Side-chain replacements in a minibinder directed at a bacterial galectin

A site built largely from β-strands poses two chemical problems: exposed backbone groups need hydrogen-bond partners, and the apolar side chains beside them need covering. Such a site was the target here, on a galectin from Microbacteriaceae, possibly one domain of a larger protein. All structures and binding effects described below were computed, and none was measured.

Target sequence: MPAAFAFHVGELERYEITVRIAGFRNRVTIEANGALMIDSGGNMGIVMPNVFDFEVGVNEKHMVSVRFIAQQLVDGGASYIDVFIDGRFAFRHPW

Starting binder sequence: MKEVLDVELLGLKGKAIRDPDDGENQFEVEFPLTLPNGIEVTIIILFLALYFKEDGSLYTPEEVEKRKPKSPEEGFEIYKDYVEKEVKKALALL

The predicted pose of the binder on its target:
């Protein structure tokens, strides 16, 4: 199933992070203020779980980690996306 | 040129956005919110449902063309149940 969401990181240097999953959950793009930070590539191969780490900011730096969890393959539960900002869990979004 | 309709669903205020010039995503619905921890999140409903059937197979190009909304009002009306389902899934986790 496709998913998309956005969230903000930073106080003095604010970035809008947009996460998009296209195709059959095979391609992930992550943009920061419209600039492409992560592109997992085309629809080749199934990679699970996926963890995408990147940094935003020039003088106010923040580490962002977006983790794709395919819980259905583990125990038949729901799949979800976990967002971490500077090493701390921020929120979970459905995948 | 984007066409924007203000919408409300499940107590959330949001926007239905049609962009006929976007080759990839011509229609979406967005609901911004602030989480209890202060993080600002926007739930975004992409309309891959224009392209994919429930079984994961693709609609034909002719079928896609017929399914494309001609206005944000039409898009929100036609796909409101789908949008509500997806927003409920997101709200259950946020």
């Amino acid at each position: 199933m496709p998913a998309a969401f956005a969230f903000h990181v930073g106080e003095l240097e604010r970035y809008e992070i947009t996460v998009r999953i296209a195709g059959f959950r095979n391609r992930v793009t992550i943009e920061a203020n419209g600039a492409l930070m992560i592109d997992s590539g085309g629809n080749m191969g199934i990679v699970m779980p996926n963890v995408f780490d990147f940094e935003v900011g020039v003088n106010e730096k923040h580490m962002v980690s977006v983790r794709f969890i395919a819980q259905q393959l583990v125990d038949g539960g729901a799949s979800y996306i976990d967002v971490f900002i500077d090493g701390r869990f921020a929120f979970r979004h459905p995948w | 040129m984007k066409e924007v309709l203000d919408v409300e669903l499940l107590g959330l205020k949001g926007k239905a956005i049609r962009d006929p010039d976007d080759g990839e995503n011509q229609f979406e619905v967005e609901f911004p919110l602030t989480l209890p921890n202060g993080i600002e999140v926007t739930i975004i409903i992409l309309f891959l449902a224009l392209y994919f059937k429930e079984d994961g197979s693709l609609y034909t190009p002719e079928e896609v063309e017929k399914r494309k909304p001609k206005s944000p009002e039409e898009g929100f009306e036609i796909y409101k149940d789908y949008v509500e389902k997806e927003v409920k899934k997101a709200l259950a986790l946020l």

In the starting 94-residue design, the binder's fourth strand paired with the target, with Glu40, Thr42 and Ile44 forming backbone hydrogen bonds to target His8, Ala6 and Ala4, respectively. Binder Leu35, Ile39, Val41 and Leu94 gathered around target Phe91. Each variant was made from, and compared with, the best design so far, called the incumbent. Replaced residues always belonged to the binder.

The variant with threonine in place of Ile44 and proline in place of Leu48 was predicted to bind far less avidly than the incumbent. Ile44 had rested on target Ala4 and Phe5, and Leu48 on target Pro2, but the variant could not be positioned reliably. A shorter, polar side chain may have weakened the strand packing, or proline may have disturbed the first helix.

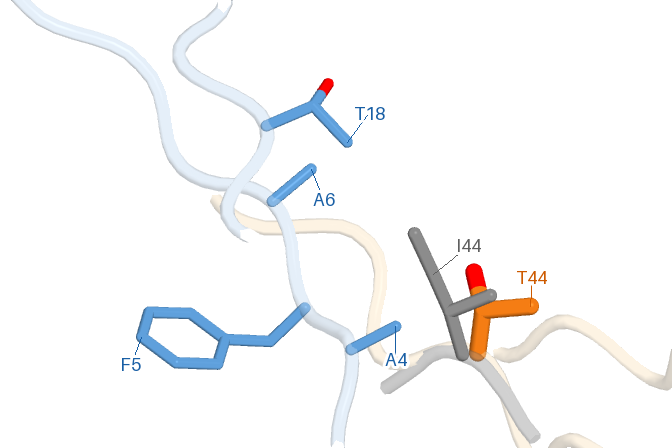
Threonine in place of Ile44, overlaid on the earlier pose near target Ala4, Phe5 and Ala6, with the old side chain gray, the new one orange and target residues blue. In every panel, a dashed line is a polar contact in that particular model; some don't hold up in repeat predictions, and the text doesn't count them.

For valine in place of Asn37, arginine in place of Ile39 and valine in place of Phe52, predicted binding worsened greatly. No dependable arrangement emerged. Asn37 had hydrogen-bonded to the backbone of target Ala90, Ile39 had covered target Ala90 and Phe91, and Phe52 had met target Phe24. A charge on the apolar patch beneath position 39 was a plausible cause, though not an isolated one.

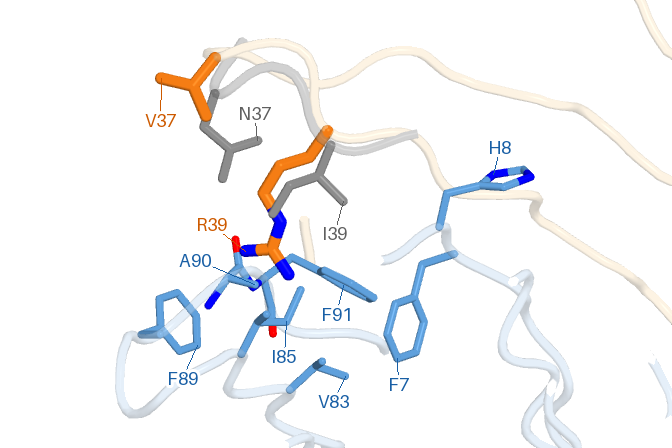
Arginine in place of Ile39 and valine in place of Asn37, overlaid on the earlier pose near target Phe7, Ala90 and Phe91.

Carrying only valine in place of Asn37, the modelled complex appeared about as stable as the incumbent. Valine lost the hydrogen bond to target Ala90 and made no lasting contact of its own. That bond therefore seemed dispensable, which pointed to the other replacements in the preceding variant.

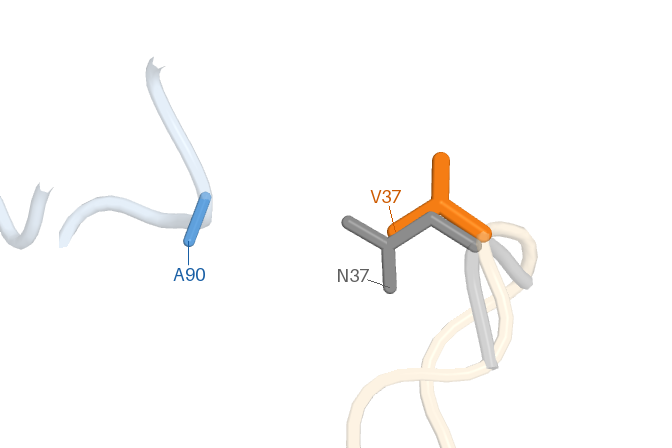
Valine in place of Asn37, near target Ala90.

With proline in place of Leu35, glutamine in place of Asn37 and serine in place of Gly56, the binder's hold was expected to loosen. Its position became uncertain. Leu35 had lain against target Phe91, whereas Gly56 had no steady contact. Proline lacks a backbone NH and may have distorted the third strand, but the three effects could not be separated.

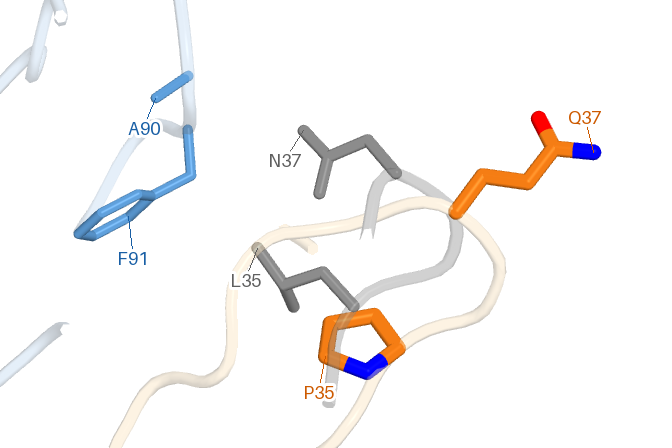
Glutamine in place of Asn37 and proline in place of Leu35, near target Ala90 and Phe91.

The variant with valine in place of Ile44 was predicted to bind far less avidly. Although only one carbon was removed, no trustworthy pose remained. Valine suits strands and is still apolar, so the inference was that isoleucine's extra reach mattered, either against target Ala4 and Phe5 or within the binder itself.

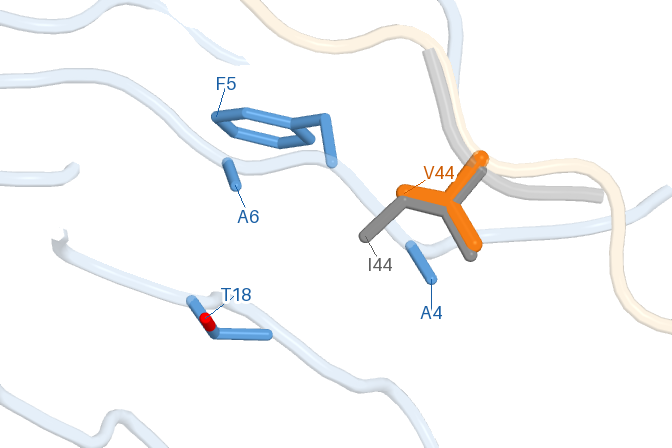
Valine in place of Ile44, near target Ala4, Phe5 and Ala6.

Phenylalanine in place of Ile39, together with methionine in place of Thr42, made computed binding much worse. The partners had no well-defined fit. Ile39 had covered target Ala90 and Phe91, and Thr42 had paired with target Ala6. Losing a β-branched, strand-favoring residue at position 42 may have unsettled that pairing, although neither replacement was tested alone.

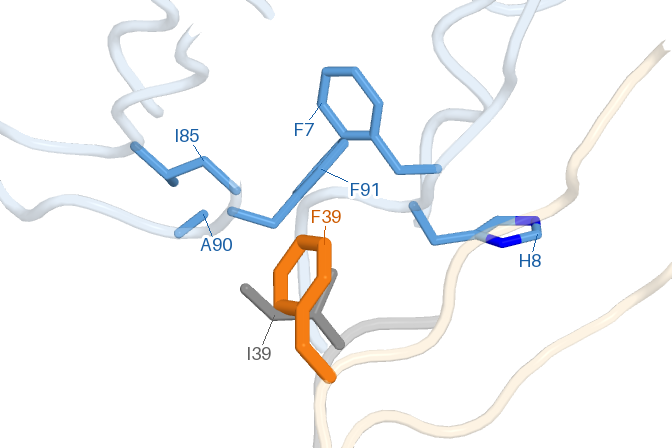
Phenylalanine in place of Ile39, near target Phe7, Ile85, Ala90 and Phe91.

Carrying arginine in place of Ile43, arginine in place of Glu86 and glutamate in place of Ala90, the predicted complex appeared less stable. Its geometry was unresolved. Ile43 had only grazed target Ala4, Glu86 had no steady contact, and binder Ala90 had sat against target Pro94. New charges in the pairing strand or beside that proline ring may have been unfavorable.

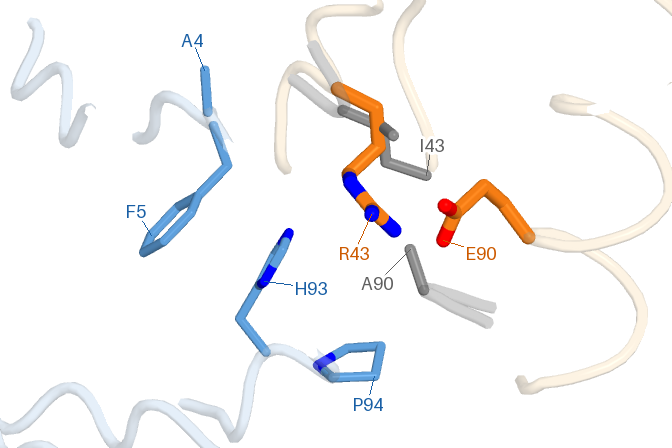
Arginine in place of Ile43 and glutamate in place of binder Ala90, near target Ala4, Phe5, His93 and Pro94.

With methionine in place of Leu35 and tyrosine in place of Lys89, the binder's grip was expected to stay about the same. Methionine, similarly apolar, kept the contact with target Phe91. Tyrosine settled onto target Pro94, which lysine had scarcely reached, but the added packing brought no net gain.

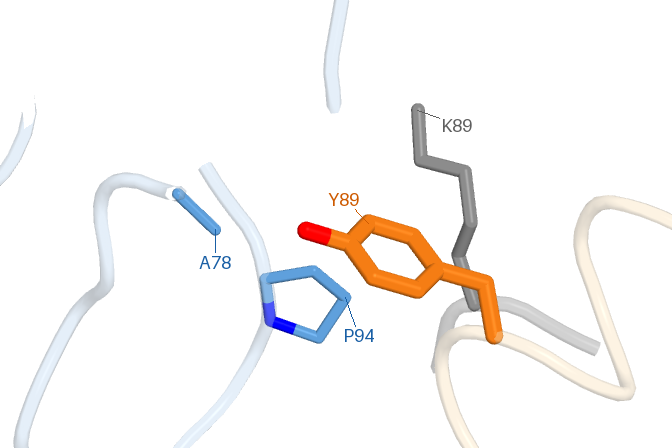
Tyrosine in place of Lys89, near target Ala78 and Pro94.

The variant with alanine in place of Leu48, tyrosine in place of Phe52 and arginine in place of Tyr59 was predicted to bind more avidly, and it became the incumbent. Alanine still met target Pro2. Tyr52 only brushed target Gly23 and Phe24, position 59 remained without steady contact, and binder Glu40 lost a side-chain hydrogen bond to target His8. These contacts did not explain the gain. All three replacements were carried forward.

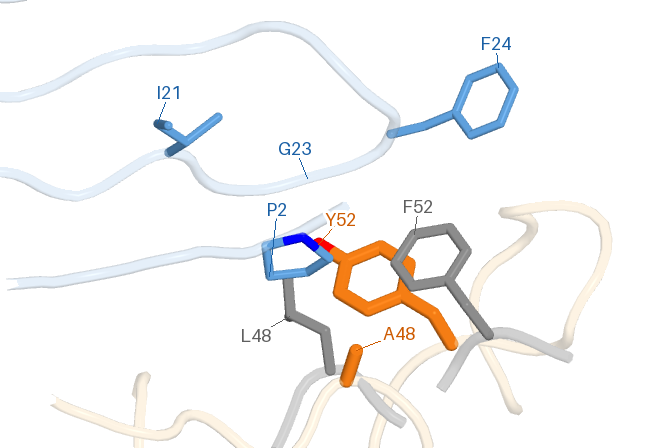
Alanine in place of Leu48 and tyrosine in place of Phe52, near target Pro2, Gly23 and Phe24.

For phenylalanine in place of Ile39, tyrosine in place of Leu46 and phenylalanine in place of Ala90, predicted binding held about level. Phe39 extended its packing to target Phe7 and Ile85. Tyr46 added target Pro2 and Ala3 and hydrogen-bonded to the backbone of target Ile21, binder Phe90 added target His93, and binder Val41 reached target Phe5. However, binder Glu40 lost its backbone bond to target His8 and its salt bridge to target Arg14, and binder Leu94 left target Phe91. Gains and losses apparently cancelled, and a ring at position 39 was tolerated in this setting.

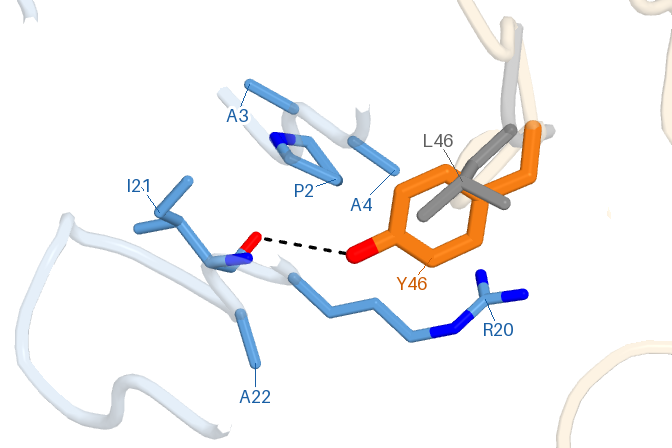
Tyrosine in place of Leu46, near target Pro2, Ala3, Ala4 and Ile21.

Carrying lysine in place of Ile39, the modelled complex appeared far less stable. No reliable pose survived. This single replacement supported the suspicion raised by arginine: the surface at target Ala90 and Phe91 seemed to need apolar cover and to offer little compensation for burying a positive charge.

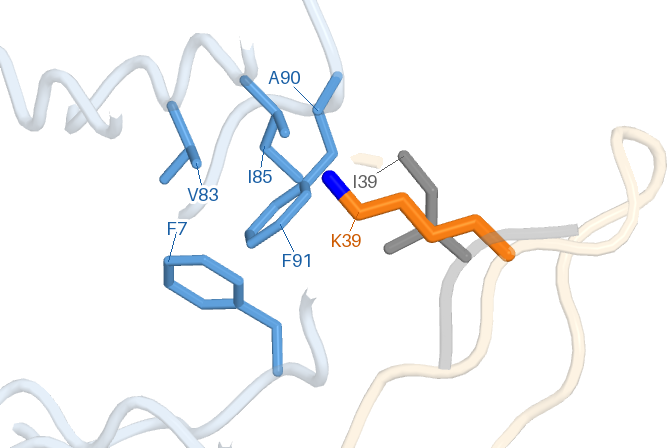
Lysine in place of Ile39, overlaid on the earlier pose near target Phe7, Ile85, Ala90 and Phe91.

With aspartate in place of Asn37, the binder's hold was expected to loosen sharply. Aspartate lost the hydrogen bond to target Ala90 and hardly touched it, although binder Glu40 regained its bond to target His8 and binder Leu93 reached target His93. Valine had given up the same bond without penalty, so the likelier cause was the negative charge, perhaps facing a backbone carbonyl.

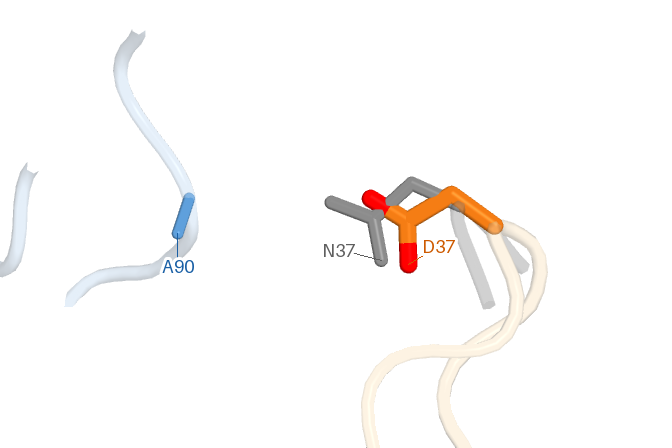
Aspartate in place of Asn37, near target Ala90.

The variant with proline in place of Leu46 was predicted to bind more avidly, and it became the new incumbent. Proline lay against target Ala4 as leucine had, so no new contact accounted for the gain. Its ring restricts the backbone and may have held the loop just beyond the pairing strand in a suitable shape.

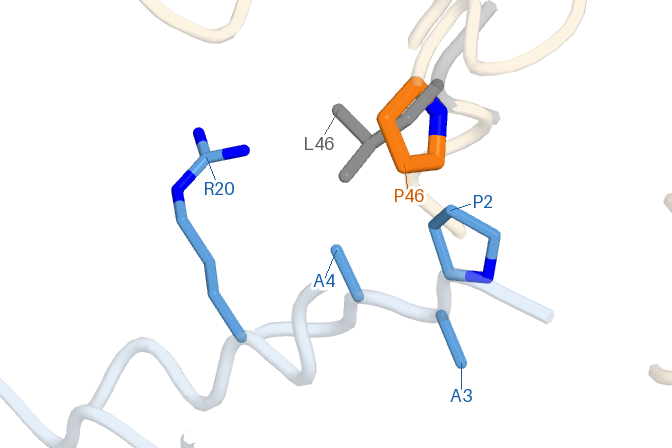
Proline in place of Leu46, near target Pro2, Ala3 and Ala4.

For glutamine in place of Glu40, computed binding was essentially unchanged, and the incumbent stayed. Glutamine kept the backbone bond and packing with target His8 but lost the salt bridge to target Arg14. The ion pair thus seemed to contribute little, as is common where water competes for charges.

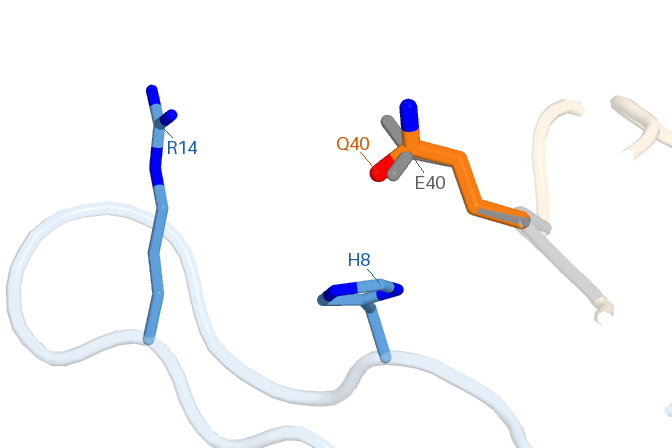
Glutamine in place of Glu40, near target His8 and Arg14.

Carrying phenylalanine in place of Leu93, the predicted complex appeared about as stable as the incumbent. The ring kept leucine's contacts with target Tyr80, Arg92 and Pro94 and added target His93, while binder Tyr52 reached target Pro2. Leucine apparently covered this surface well enough, and it was retained.

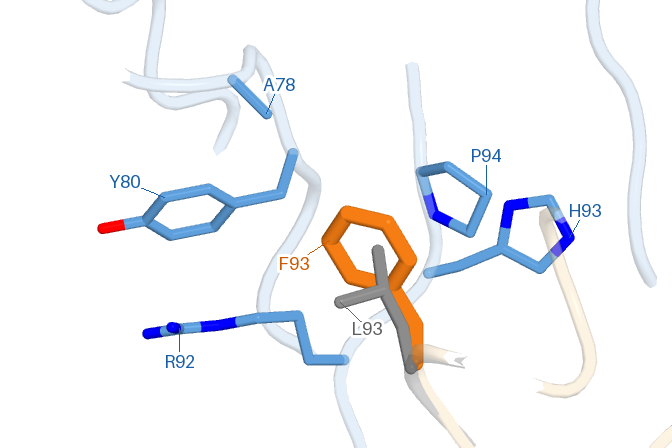
Phenylalanine in place of Leu93, near target Tyr80, Arg92, His93 and Pro94.

With tryptophan in place of Asn25, valine in place of Ile44 and arginine in place of Pro46, the binder's grip was expected to weaken greatly. The binder could not be placed with confidence. Asn25 had merely skimmed target Arg20, whereas Ile44 and Pro46 had both covered target Ala4. Valine at position 44 had been very damaging alone and may have sufficed here, leaving the other effects unknown.

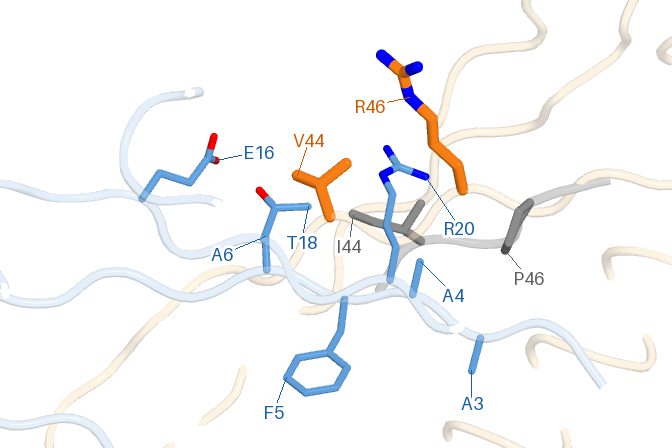
Arginine in place of Pro46 and valine in place of Ile44, overlaid on the earlier pose near target Ala4, Phe5 and Arg20.

The variant with phenylalanine in place of Tyr51 and leucine in place of Lys68 was predicted to bind more avidly, and both replacements were kept. Neither position contacted the target steadily before or after, but binder Ala49 and Tyr52 came to rest on target Pro2. The more apolar residues may have acted indirectly by repositioning the first helix and its following loop.

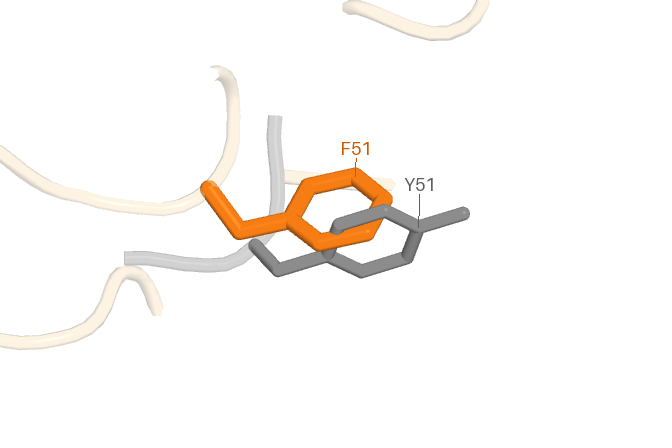
Phenylalanine in place of Tyr51, with the old binder overlaid on the new pose and no target residue close enough to be drawn.

This variant was the best overall, with a confidently modelled interface and predicted binding far better than that of the starting design. It differed from the start by Pro46, Ala48, Phe51, Tyr52, Arg59 and Leu68.

Final binder sequence: MKEVLDVELLGLKGKAIRDPDDGENQFEVEFPLTLPNGIEVTIIIPFAALFYKEDGSLRTPEEVEKRLPKSPEEGFEIYKDYVEKEVKKALALL

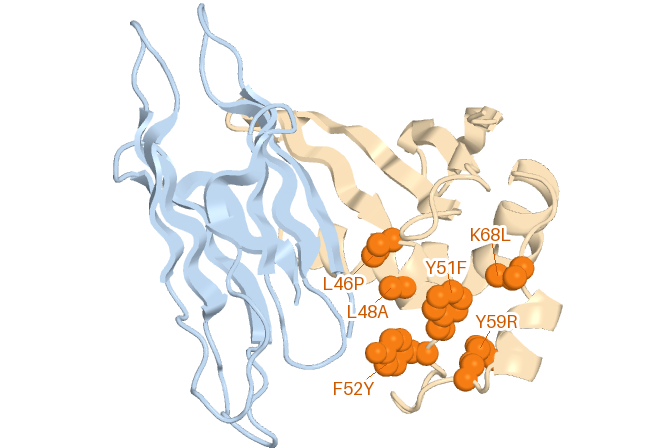
The final complex, with the target pale blue, the binder pale orange and side chains that differ from the start as orange spheres.

For this target, the predictions favored a binder strand paired through positions 40, 42 and 44 with target His8, Ala6 and Ala4, with isoleucine at 44. They favored apolar cover for target Phe91 from positions 35, 39, 41 and 94, with methionine at 35 and phenylalanine at 39 each tolerated in one combination. Proline was preferred at 46, and the best design surrounded target Pro2 with that residue, Ala48, Ala49 and Tyr52. Binder Ala90 and Leu93 sufficed against target Pro94, and larger aromatic side chains there brought no net gain. The hydrogen bond from position 37 and the salt bridge from position 40 appeared optional. The clearest things to avoid, in these predictions, were a shorter side chain at 44, a positive charge at 39 and a negative charge at 37.